# Mutating an antibody Fv against a cyanobacterial DUF433 protein

The target is a DUF433 domain-containing protein from Cyanobacteriota.

Target sequence: MTMKELEKKLLALTPSEKSQAIQLLVESLSNTWQGIEKTQGVCGGDARIAKTRIPIWSLVNYRIMGANDVRILQEFPHLSAADLANAWAYAEAHPEEIQAAIARNEEP

Starting Fv, with heavy (HC) and light (LC) chains each numbered sequentially: VH: QVQLVQSGAEVKKPGASVKVSCKAFGYTFTWHDIHWVRQAPGQGLEWVGWINTESGRTNYAQKFQGRVTMTRDTSISTAYMELSRLRSDDTAVYYCARDSGDVDNFDIWGQGTMVTVSS VL: DIQMTQSPSSVSASVGDRVTIACRASESIDDNLNWYQQRPGKAPQLLIYAADNLESGVPSRFSGSGSGTDFTLTINSLQPEDFATYYCQQLEDYIATFGGGTKLEIK

All structures and binding outcomes here are computed predictions, and none has been checked by experiment.

## CDR-H2 and the target's C-terminal end

The first variant is HC S55N, at a CDR-H2 serine that has no consistent contact with the target. It is a better predicted binder and becomes the running best.

HC N55 only grazes target N105, but nearby HC R57 now packs against N105 and hydrogen bonds to the backbone of target R104. Elsewhere, HC D102 loses contact with target I54. The benefit may be mostly indirect, through how the loop sits.

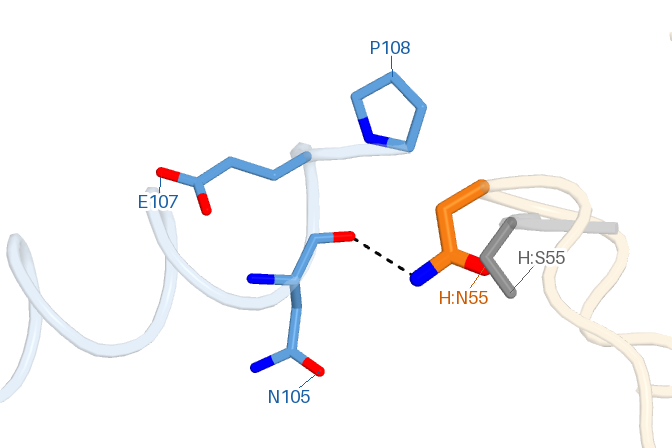
HC S55N near target N105, E107 and P108, with the old side chain in gray, the new one in orange and target residues in blue. Throughout, dashed lines are the polar contacts of just the one model drawn; the text follows the consensus of the predictions, so the two can differ.

## The CDR3 loops around target H78 and R53

HC D102E lengthens a CDR-H3 aspartate that lies against target F76 and H78 and hydrogen bonds to both the side chain and backbone of H78. Predicted affinity is lower, so the aspartate stays.

The glutamate keeps those contacts and adds a hydrogen bond to the backbone of target L79. However, HC V103 comes off target H78, HC R57 stops packing against target N105, and HC H32 loses its hydrogen bond to target E75. Making room for the extra methylene seems to cost more than the new bond returns.

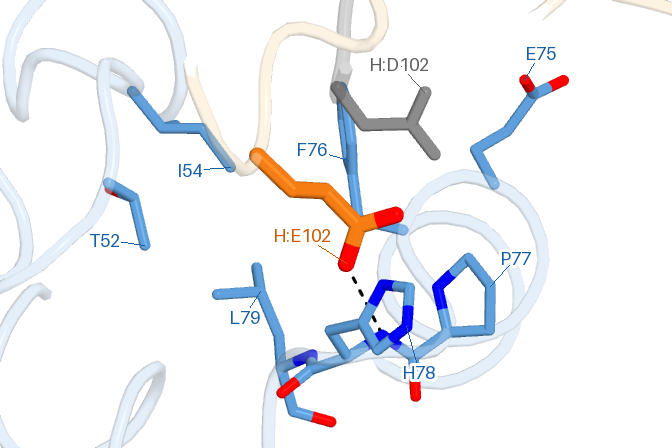
HC D102E beside target F76, P77, H78 and L79.

HC S100L + LC D93N changes both CDR3 loops. The serine just brushes target F76, and the aspartate has only marginal contact with target G41, V42 and R53. The modelled interaction gets stronger, and both mutations are carried forward.

HC L100 rests on target P77, a good nonpolar partner for leucine, while LC N93 only skims target V42. HC H32 engages target E75 more fully and HC D99 forms a salt bridge with target R53, although HC R57 gives up its recent gains at target R104 and N105. The leucine is a tempting explanation, but the mutations arrive together and neither can take the credit alone.

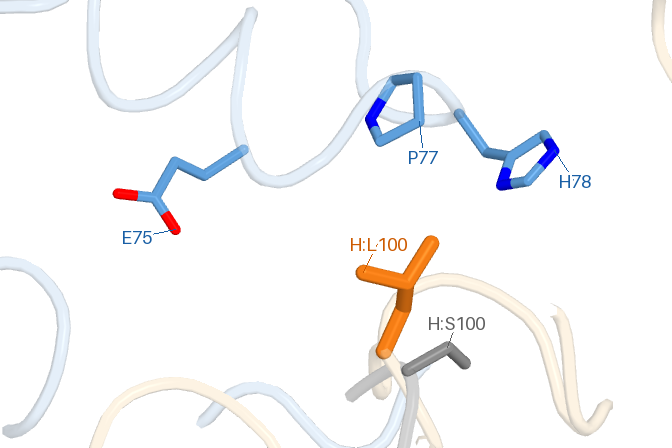
HC S100L with target E75, P77 and H78.

## CDR-H1 and CDR-H2 against the target's helices

HC E54Y replaces a CDR-H2 glutamate that leans on target W57. Predicted affinity is much higher, making this the running best.

The tyrosine still packs against W57 and adds a hydrogen bond to target N61. The rest of the loop picks up hydrogen bonds to the target's backbone, HC N55 at N105 and HC R57 at R104 and E107. An aromatic ring probably suits the tryptophan better than a charged side chain does, with the hydroxyl supplying a polar partner for N61.

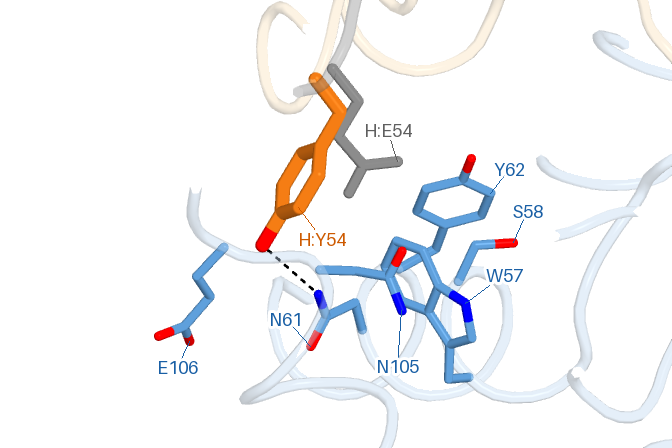
HC E54Y among target W57, N61, Y62 and N105.

In CDR-H1, HC W31I swaps out a tryptophan that spans target Y62, A67, R71, I72, E75 and F76. This variant is a far poorer predicted binder and is dropped.

Isoleucine reaches Y62, E75 and F76 but leaves A67, R71 and I72 untouched. HC H32 also loses a hydrogen bond to target E75, and HC D102 comes off target F76. New contacts from HC T28 to target Y62 and from LC L91 to target R53 do not compensate. Hydrophobicity alone appears insufficient on a patch this broad.

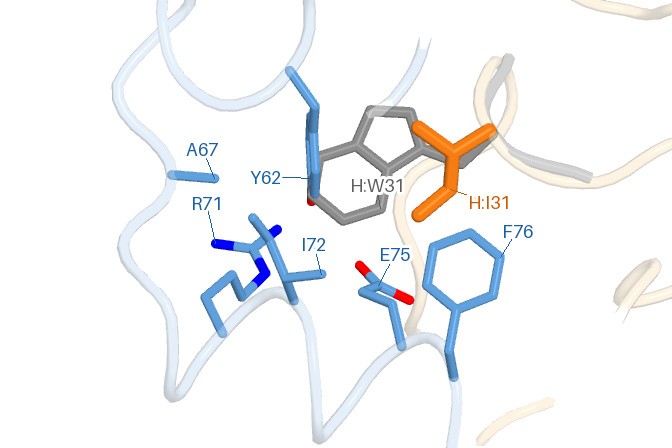
HC W31I facing target Y62, A67, R71, I72, E75 and F76.

Next door, HC H32Y alters a histidine that packs against target E75 and F76 and hydrogen bonds to the side chain and backbone of E75. The modelled interaction gets much weaker, and the histidine is retained.

This variant cannot be placed reliably on the target, so there are no new contacts to explain the result. One guess is that tyrosine is too long to reproduce the histidine's hydrogen bonds.

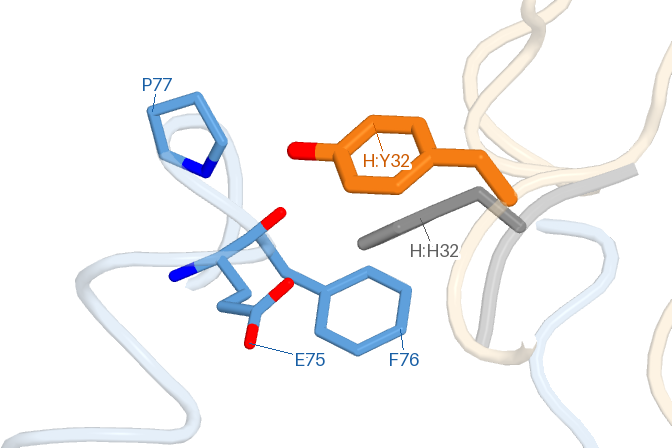
HC H32Y, overlaid on the earlier design's pose, with target E75, F76 and P77.

HC W31Y puts a different aromatic in place of the tryptophan that covers target Y62 and the patch from A67 to F76. Predicted affinity is much lower, and the running best stands.

Like isoleucine, tyrosine misses target A67, R71 and I72. HC H32 loses its packing against target E75, and HC R57 its bond to the backbone of target E107, though HC R72 gains a salt bridge to E107. A single ring probably cannot cover what the indole does.

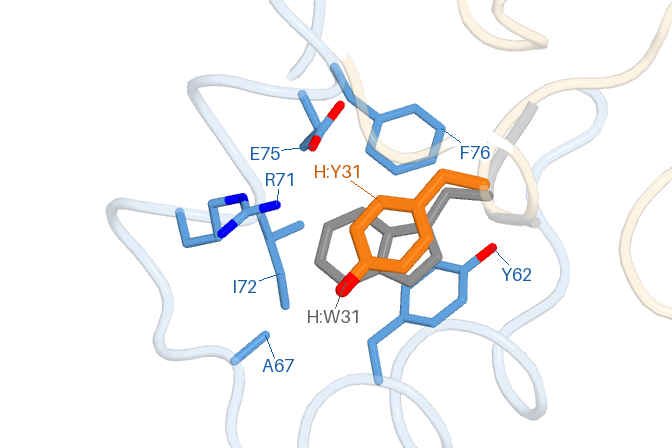
HC W31Y with target Y62, A67, R71, I72, E75 and F76.

Back in CDR-H2, HC N55H replaces the asparagine that hydrogen bonds to the backbone of target N105. Predicted affinity is essentially unchanged, so the asparagine stays.

Histidine packs against N105 instead, and a salt bridge appears between HC D33 and target R53. This looks like a roughly even trade.

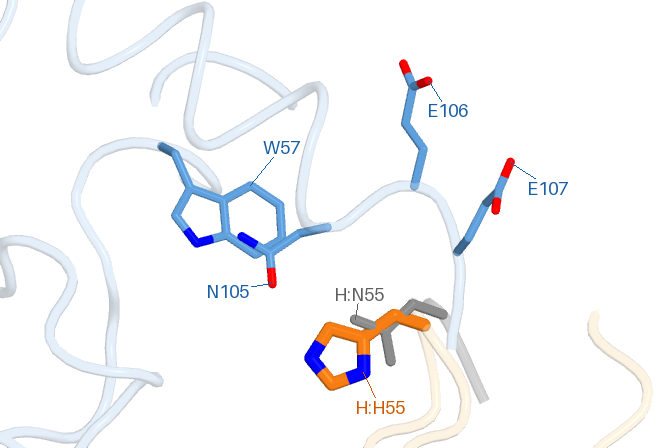
HC N55H near target W57, N105, E106 and E107.

HC W31F substitutes phenylalanine for the tryptophan lying across target Y62, A67, R71, I72, E75 and F76. The result is a poorer predicted binder, which is not kept.

Again the contacts with A67, R71 and I72 vanish, and HC R57 lets go of target P108 and the E107 backbone. Reduced coverage is the likely cause, although the contacts do not explain why phenylalanine costs less than tyrosine or isoleucine here.

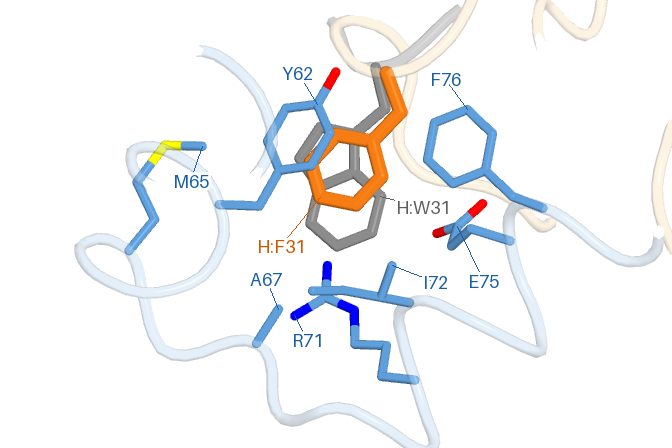
HC W31F among target Y62, M65, A67, R71, I72, E75 and F76.

HC N55Y puts a large ring where the asparagine bonds to the backbone of target N105. The modelled interaction gets far weaker, leaving the running best as it is.

The tyrosine keeps that hydrogen bond and packs against target W57, N105 and E106. But HC Y54 loses W57, and HC R57 loses its bonds to the backbone of target R104 and E107. Since the smaller histidine is tolerated, the likely problem is bulk, with the new ring gaining contacts at its neighbours' expense.

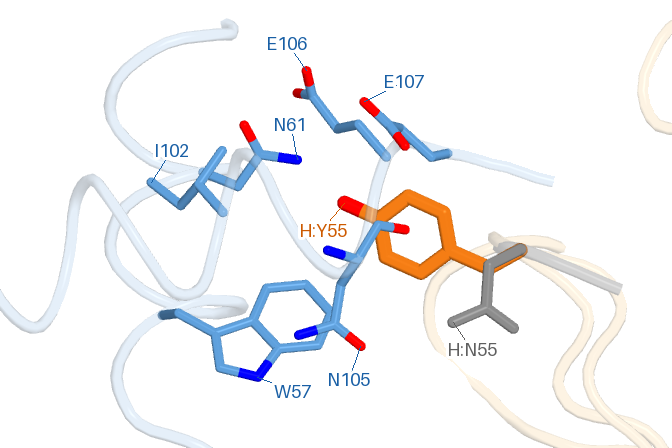
HC N55Y beside target W57, N61, N105 and E106.

## CDR-H3 and CDR-L3 along the target's loops

HC D102E + LC N93D combines the longer CDR-H3 acid with a return to the starting LC residue. In the running best, HC D102 packs against target F76, H78 and L79 and hydrogen bonds to H78, while LC N93 lightly touches target G41 and V42. Predicted affinity is lower, and neither mutation is kept.

HC E102 extends its contacts to target T52, I54 and P77, whereas LC D93 merely grazes target G41 and R53. HC D104 and LC L91 gain contacts with R53, but that arginine loses its salt bridge with HC D99 and its packing with LC Y94. HC V103 also leaves target H78. These losses may outweigh the gains, though this variant cannot separate the two mutations.

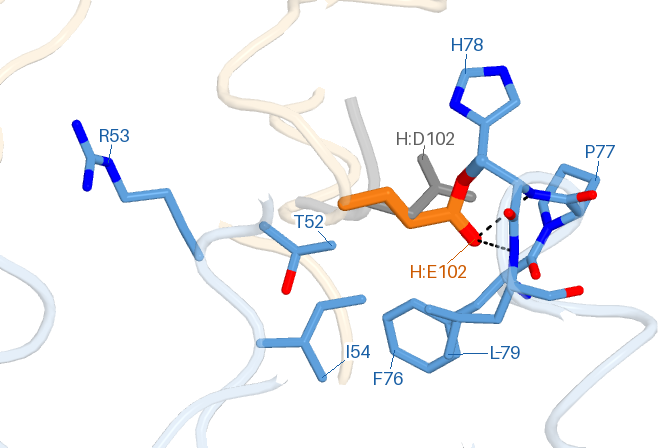
HC D102E, from the paired variant, with target T52, R53, I54, F76 and H78.

HC D102E is then made alone, replacing the same aspartate at target F76, H78 and L79. It too is a poorer predicted binder and is set aside.

The glutamate again spreads further, and its backbone hydrogen bonds to those of target T52 and R53. Yet HC D99, HC V103 and LC Y94 lose the same contacts as in the pair, so LC N93D is not needed for those losses. Every HC D102E variant separates HC V103 from target H78, which suggests that the longer side chain unsettles CDR-H3.

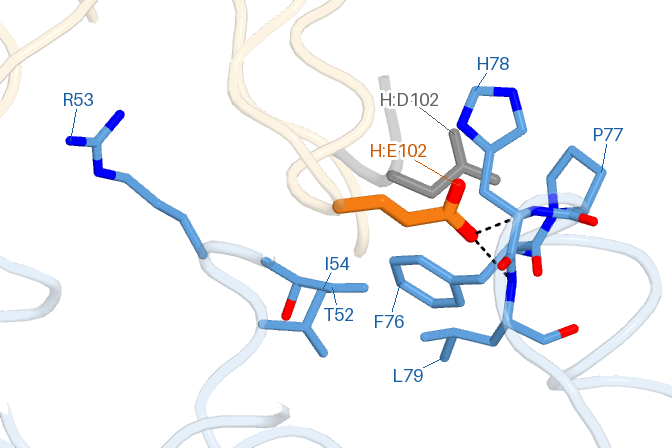
HC D102E alone, with target T52, R53, I54, P77, H78 and L79.

LC Y94I changes a CDR-L3 tyrosine that packs against target R53 and hydrogen bonds to the backbone of target C43. The modelled interaction gets stronger, and this becomes the running best.

Isoleucine itself hardly touches R53. The gains are around it: LC N93 now packs against target V42 and bonds to the backbone of target G41, and HC D33 forms a salt bridge with R53. Removing the ring plausibly gives these residues room to engage.

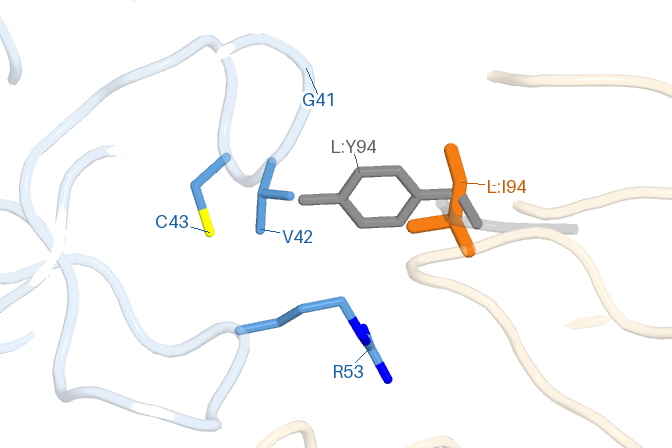
LC Y94I near target G41, V42, C43 and R53.

HC V103T replaces a methyl with a hydroxyl on the CDR-H3 valine that sits against target H78. Predicted affinity is lower, so the valine remains.

Threonine keeps the packing and hydrogen bonds to H78, as does LC E55. Despite further gains at target Y62 and R53, both HC W31 and HC D102 lose target F76, and the HC D33 salt bridge to R53 disappears. The new polar contacts probably do not repay the lost packing and charge pairing.

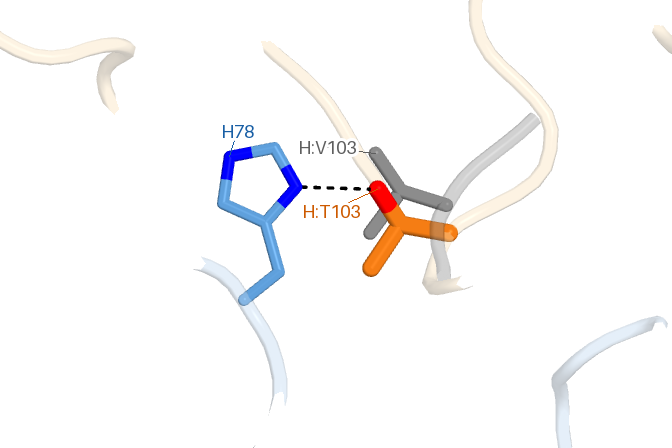
HC V103T next to target H78.

## The target's Y62 patch and G41 loop

HC W31Y is now tried with LC I94 in place, the tryptophan still covering target Y62, A67, R71, I72, E75 and F76. The modelled interaction gets weaker, and the mutation is discarded.

The penalty is smaller than before, but the likely cause is the same, as tyrosine does not reach A67, R71 or I72. HC R57 also loses contact with target P108 and the E107 backbone.

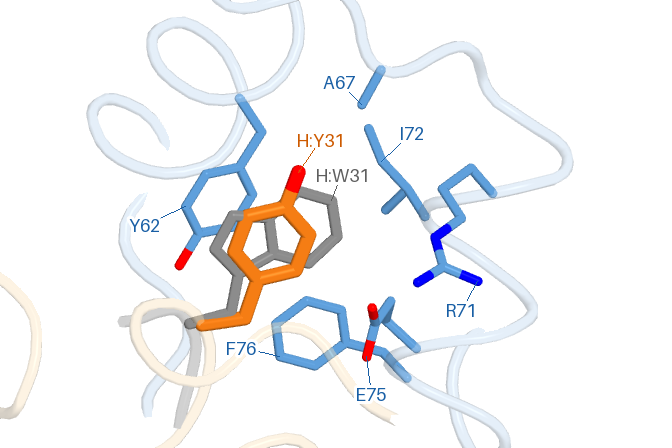
HC W31Y against target Y62, A67, R71, I72, E75 and F76.

HC W31F + LC N93G changes that same tryptophan along with the asparagine that packs against target V42, bonds to the backbone of target G41 and uses its own backbone to bond to target R53. This is a far poorer predicted binder, and both mutations are dropped.

Phenylalanine holds only target Y62, E75 and F76, and glycine keeps just the backbone bond to R53. Target E107 trades its hydrogen bond with HC R57 for a salt bridge with HC R72. The drop exceeds that of HC W31F alone, hinting that the asparagine side chain matters, but the two variants start from different designs.

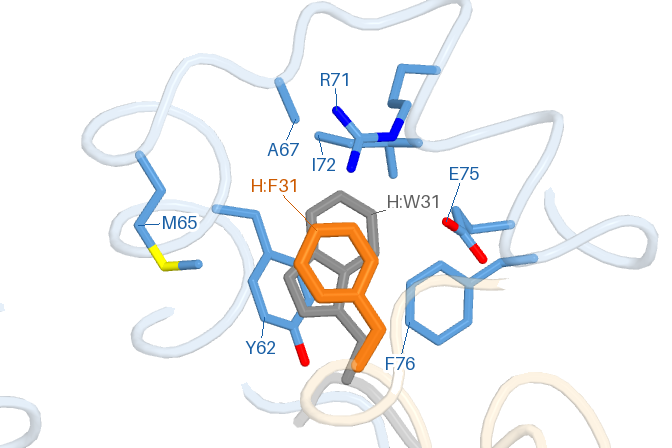
HC W31F, from the paired variant, with target Y62, M65, A67, R71, I72 and F76.

## What this target wants from a binder

The best design overall carries HC E54Y + HC S55N + HC S100L + LC D93N + LC Y94I. It is a far better predicted binder than the starting Fv, and its interface is modelled with confidence.

Its sequence: VH: QVQLVQSGAEVKKPGASVKVSCKAFGYTFTWHDIHWVRQAPGQGLEWVGWINTYNGRTNYAQKFQGRVTMTRDTSISTAYMELSRLRSDDTAVYYCARDLGDVDNFDIWGQGTMVTVSS VL: DIQMTQSPSSVSASVGDRVTIACRASESIDDNLNWYQQRPGKAPQLLIYAADNLESGVPSRFSGSGSGTDFTLTINSLQPEDFATYYCQQLENIIATFGGGTKLEIK

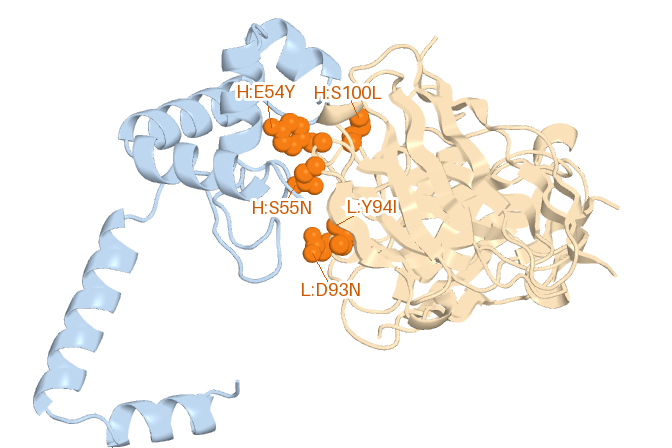
The whole complex, with the target in pale blue, the binder in pale orange and side chains that differ from the start as orange spheres.

In CDR-H1, the predictions favor tryptophan at HC 31, the only residue tried there that reaches target A67, R71 and I72. Beside it, HC H32 and T28 supply hydrogen bonds to target E75. In CDR-H2 they favor tyrosine at HC 54 against target W57 and N61, and a medium-sized asparagine or histidine at HC 55, leaving HC R57 free to bond to the target's C-terminal backbone.

In CDR-H3, the short aspartate at HC 102 and the nonpolar valine at HC 103 are preferred around target H78. Leucine at HC 100 covers target P77, though its benefit is only seen together with LC N93, which meets target G41 and V42. Target R53 pairs with the acids HC D33, D99 and D104, and nearby LC 94 does better as isoleucine than as tyrosine.

The predictions argue against shrinking HC 31, placing tyrosine at HC 32 or 55, lengthening HC 102 and putting threonine at HC 103. Several of those mutations add contacts of their own while other residues lose theirs, so check the whole interface when judging a new side chain.